A Minibinder for a SpoIIAA-like Protein

This site on a SpoIIAA-like protein from Bacteroidota posed a problem of mixed chemistry. Aromatic and aliphatic side chains lay among charged groups and exposed backbone, so a binder had to cover nonpolar surface while offering partners to the polar atoms it took out of water. All structures and binding outcomes described here were computed predictions, and none was measured experimentally.

Target sequence: MQRIFENSTLILDYDEEQSLIIQRWFGELTEEVYKKNMNILVEWVMKLPPVHFNIVYPNLMFTITPDLQEWTVENVFFPTKHKGLQKAAFIVPQEVFDQLIVEFLSIEQTMEENQNLFETKYFTSEKEAYLWFSEV

Starting binder: FSEADKELARKLVQQAFAFMPPLLKGVTIVSAGGKPPTLEETPDSLVATLEFLYRPDDAEDPDDIRRGRMRLRLRRRPQ

Each trial made one replacement in the template, the best binder found up to that point.

1. P21I, in the loop after the binder's first helix, weakened the modelled interaction. Proline and isoleucine both rested against target F77, so the contacts did not explain the difference.

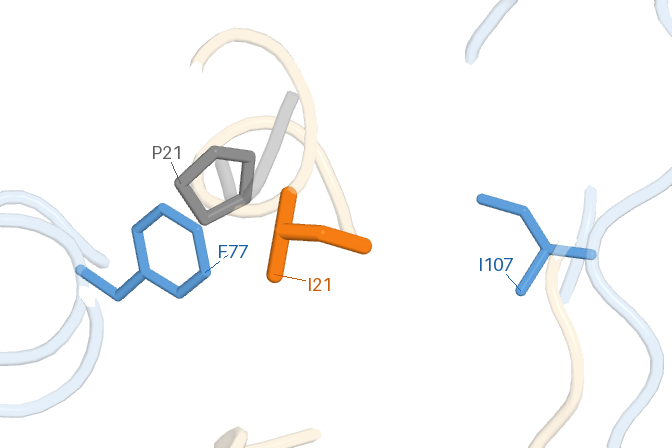
P21I near target F77 and I107, with the old side chain gray, the new one orange and target residues blue. Each close-up shows one of several predicted models, with close polar atoms joined by dashes; the text follows the consensus of the predictions, so the two can differ.

2. With Q15F, in the first helix, predicted binding was weaker. Glutamine had touched target I64 and hydrogen-bonded to the backbone of N59 and F62. Phenylalanine lay against target P58, N59, L60 and I64, but its ring could not supply those bonds, which probably mattered more than the wider contact.

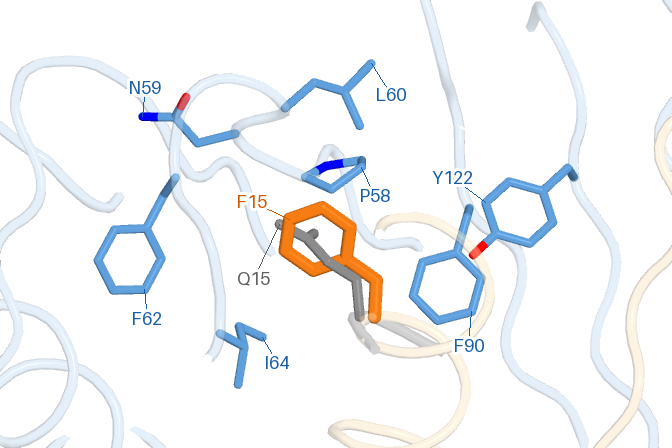
Q15F among target P58, N59, L60, F62 and I64.

3. R73A, in the fourth strand, left predicted binding about the same, and the template kept arginine. Alanine gave up the salt bridge and packing with target E103, but retained the backbone hydrogen bond to it and the contact with L105. The salt bridge therefore appeared dispensable, although new contacts elsewhere may have compensated.

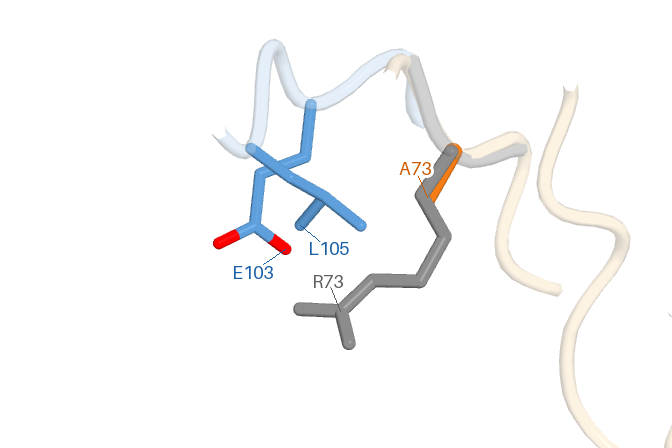
R73A beside target E103 and L105.

4. R75Y, farther along that strand, was inferior by the score. Tyrosine preserved the backbone pairing with target I101, but made a hydrogen bond to E103 where arginine had made a salt bridge. Binder R73 also lost its bridge to that glutamate, and leaving the carboxylate without either positive partner may have been the cost.

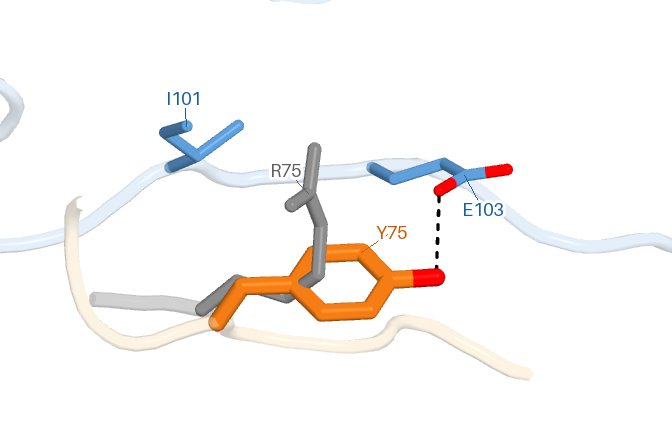
R75Y beside target I101 and E103.

5. L24P, in the loop after the first helix, strengthened the modelled interaction and entered the template. Leucine had touched target I107 and L117, whereas proline made no lasting contact; meanwhile, binder M20 gained a contact with target F77. Because proline restricts the backbone, the benefit may have come from a more suitable loop shape.

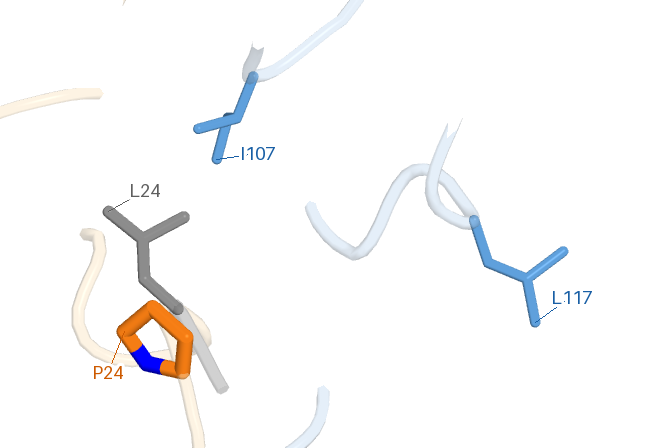
L24P with target I107 and L117.

6. Predicted binding became weaker with L72H, in the fourth strand. Leucine had nestled against target V102 and Y122. Histidine exchanged V102 for F104 and added a hydrogen bond to Y122, which perhaps did not repay the cost of moving a polar ring from water into largely nonpolar surroundings.

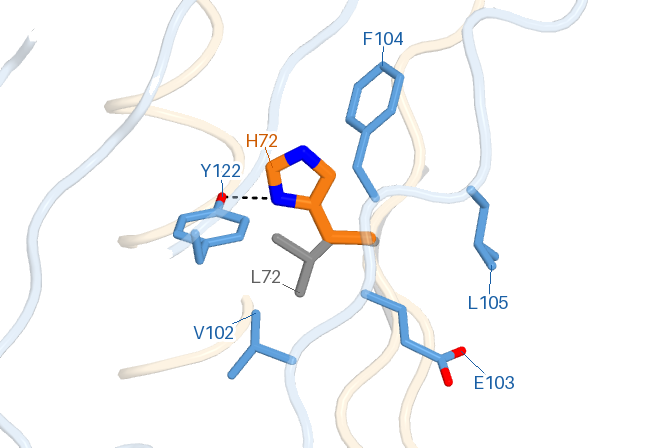
L72H near target V102, F104 and Y122.

7. R77I, in the loop after the fourth strand, was far inferior by the score. Arginine had hydrogen-bonded to the backbone of target F97, D98 and Q99 and lain along Q99, L100 and I101. The variant could not be placed reliably, so its contacts were unknown, but isoleucine's shorter reach and lack of side-chain donors offered a plausible explanation.

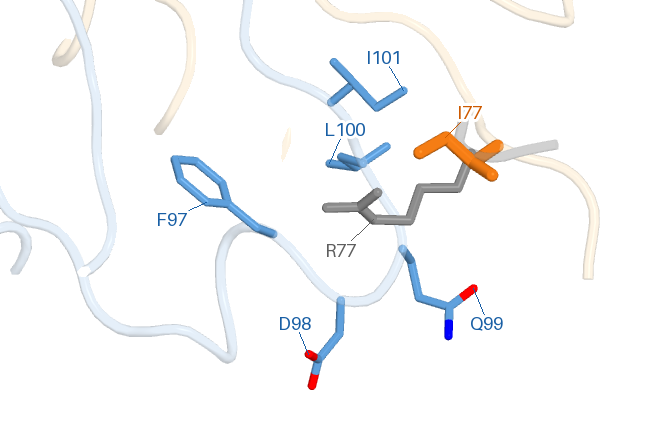
R77I, with the variant laid onto the earlier design's pose, beside target F97, D98, Q99, L100 and I101.

8. P21M gave stronger predicted binding and was carried forward. In this template, proline touched target L85; methionine kept that contact and also reached V76. Its flexible, unbranched chain may have suited this nonpolar patch better than the branched isoleucine of trial 1, although that replacement was made in a different template.

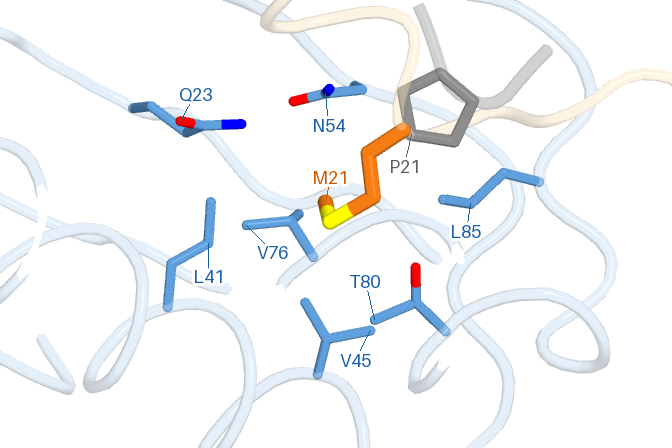
P21M among target L41, V76, T80 and L85.

9. The modelled interaction grew weaker with A32I, in the loop after the first strand. Isoleucine retained alanine's contacts with target Q69 and E70 and added P66, but binder F17 lost its contact with target Q69. The extra bulk may have disturbed neighbouring packing.

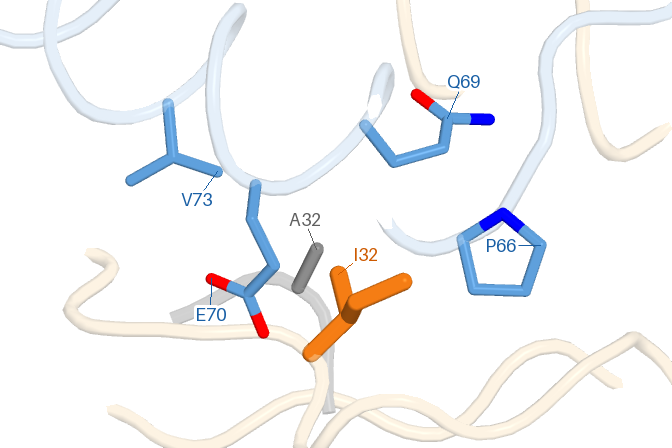
A32I beside target P66, Q69, E70 and V73.

10. F19I, in the first helix, made predicted binding much weaker. Phenylalanine had occupied a pocket formed by target Q23, W25, M38, V56 and F90, and isoleucine no longer reached Q23 or F90. Hydrophobicity alone seemed insufficient without the size and flat face of the ring.

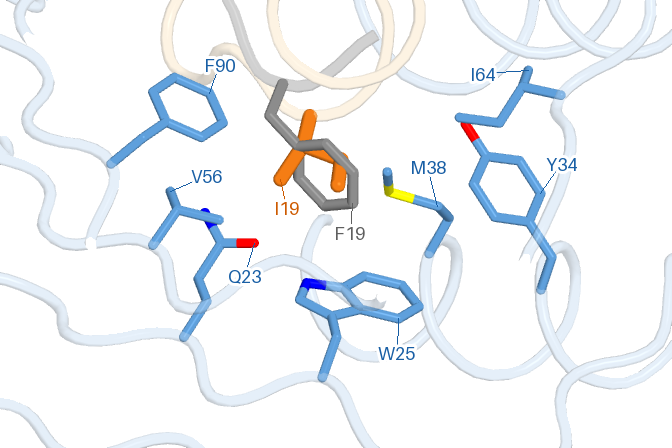
F19I among target Q23, W25, M38, V56 and F90.

11. Q14L, in the same helix, greatly weakened the modelled interaction. Leucine touched target Q69, but the hydrogen bond from the binder's backbone to that residue disappeared. Binder F1 and D5 also lost contact with target L100. Since leucine has the same backbone atoms as glutamine, these losses suggested a shift in how the helix sat.

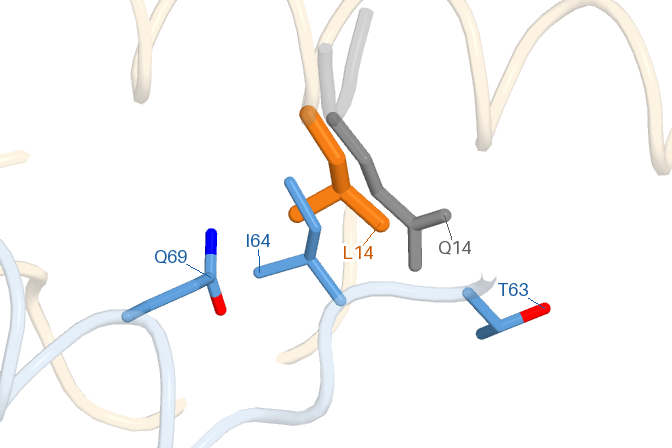
Q14L near target T63, I64 and Q69.

12. R71M, in the fourth strand, proved inferior by the score. Arginine had formed a salt bridge with target E108 and a backbone hydrogen bond with S106. Methionine instead leaned on target L105 and paired with its backbone, which apparently did not make up for the lost charge pair.

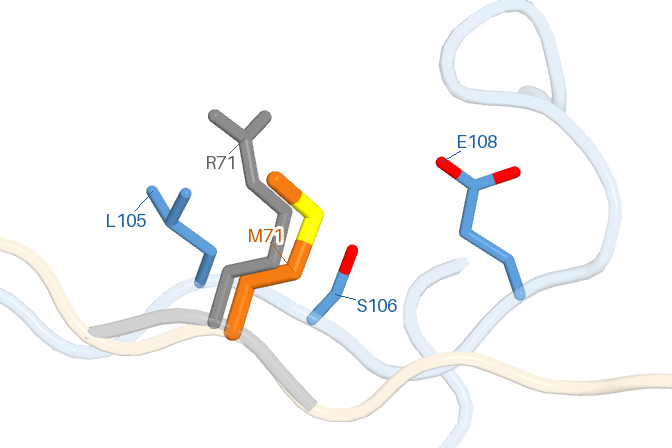
R71M beside target L105, S106 and E108.

13. With V27W, in the first strand, predicted binding was weaker. Valine had only grazed target K81 and Q109, whereas tryptophan hydrogen-bonded to Q109 and covered both it and M111. However, binder F1 and D5 parted from target L100, and binder K11 lost its bond to the backbone of target M61. Accommodating the large ring may have cost these distant contacts.

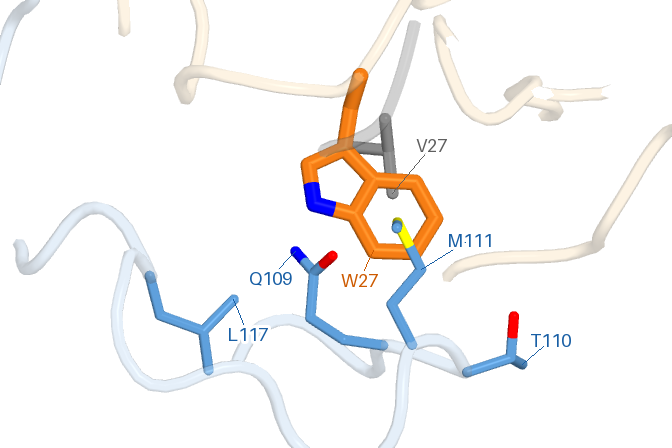
V27W near target Q109, T110, M111 and L117.

14. K25D, in the loop before the first strand, made the modelled interaction far weaker. Lysine had no persistent target partner, and aspartate merely brushed target H82, K83 and G84, so local contacts explained little. The replacement may have acted indirectly, since binder F17 and F19 lost contact with target Q69 and Q23, respectively.

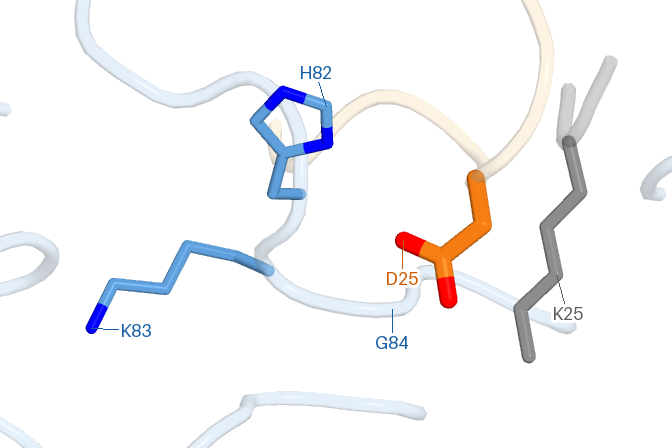
K25D near target H82, K83 and G84.

15. P22Q, in the same loop, was superior by the score and joined the template. Proline had lain against target L85, K87 and A88. Glutamine settled on target T80 and K81 instead, and binder T28 gained a hydrogen bond to that lysine. A freer backbone and a polar side chain may have helped the loop fit this more polar surface.

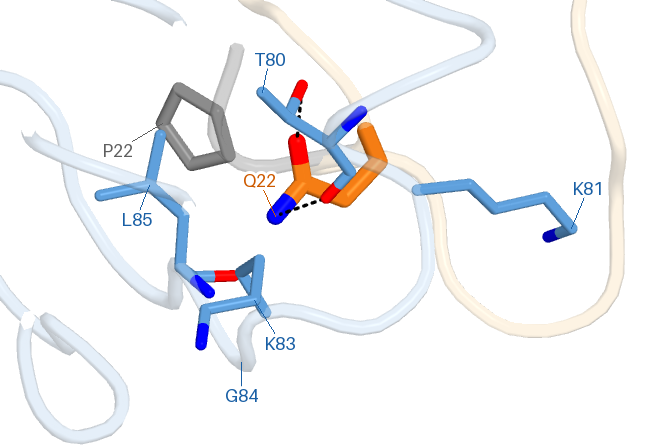
P22Q, with the old binder laid onto the new pose, near target T80, K81 and L85.

16. F19T left predicted binding much weaker. Threonine kept contact with target V56 and F90 but lost Q23, W25 and M38. As with isoleucine, a smaller, branched side chain probably left the pocket underfilled, this time also bringing a hydroxyl into mostly nonpolar surroundings.

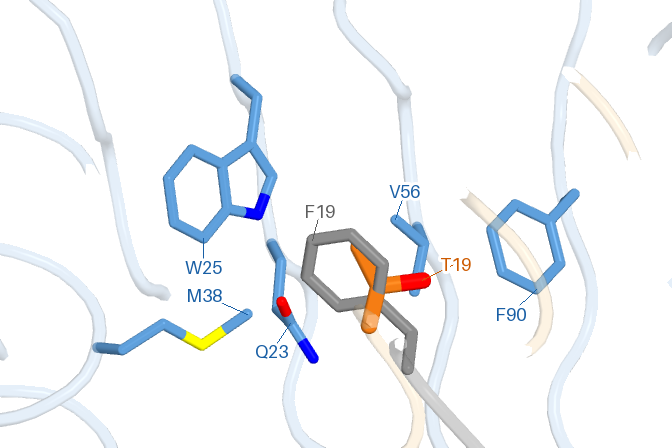
F19T among target Q23, W25, M38, V56 and F90.

The best design came from trial 15 and combined P21M, P22Q and L24P, all in one loop. It was far superior to the starting binder by the score, and its interface was predicted with confidence.

Final binder: FSEADKELARKLVQQAFAFMMQLPKGVTIVSAGGKPPTLEETPDSLVATLEFLYRPDDAEDPDDIRRGRMRLRLRRRPQ

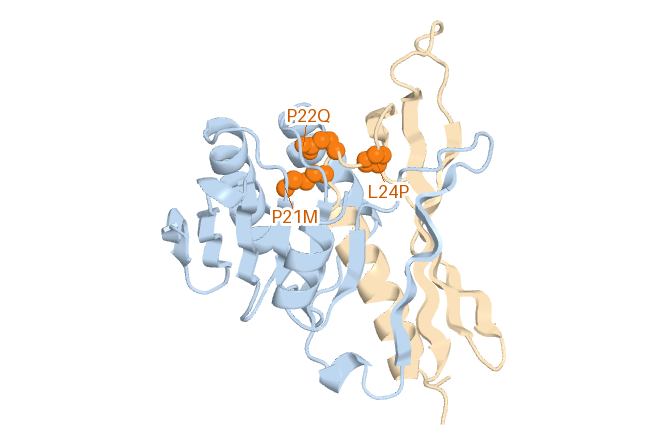
The final complex, with the target pale blue, the binder pale orange and the side chains changed by P21M, P22Q and L24P as orange spheres.

For this target, the predictions favored a binder that engaged it through both a helix and a paired strand. On the helix, they favored aromatic F19 in the pocket around target W25 and F90, Q15 as a donor to the target's backbone, and glutamine over leucine at position 14. Along the strand and just beyond, they favored nonpolar L72 against target V102 and Y122, positive R71 and R75 near target E108 and E103, and R77 for bonds to the backbone around target D98. Binder position 73 tolerated alanine.

In the loop after the helix, the predictions favored flexible, nonpolar M21 against target V76 and L85, polar Q22 beside target T80 and K81, and proline at binder position 24. They disfavored smaller side chains at binder position 19, isoleucine at 21, aspartate at 25 and extra bulk at 27 or 32. Added local contact was a poor guide to predicted binding when it came at the expense of established hydrogen bonds, charge pairs or packing elsewhere.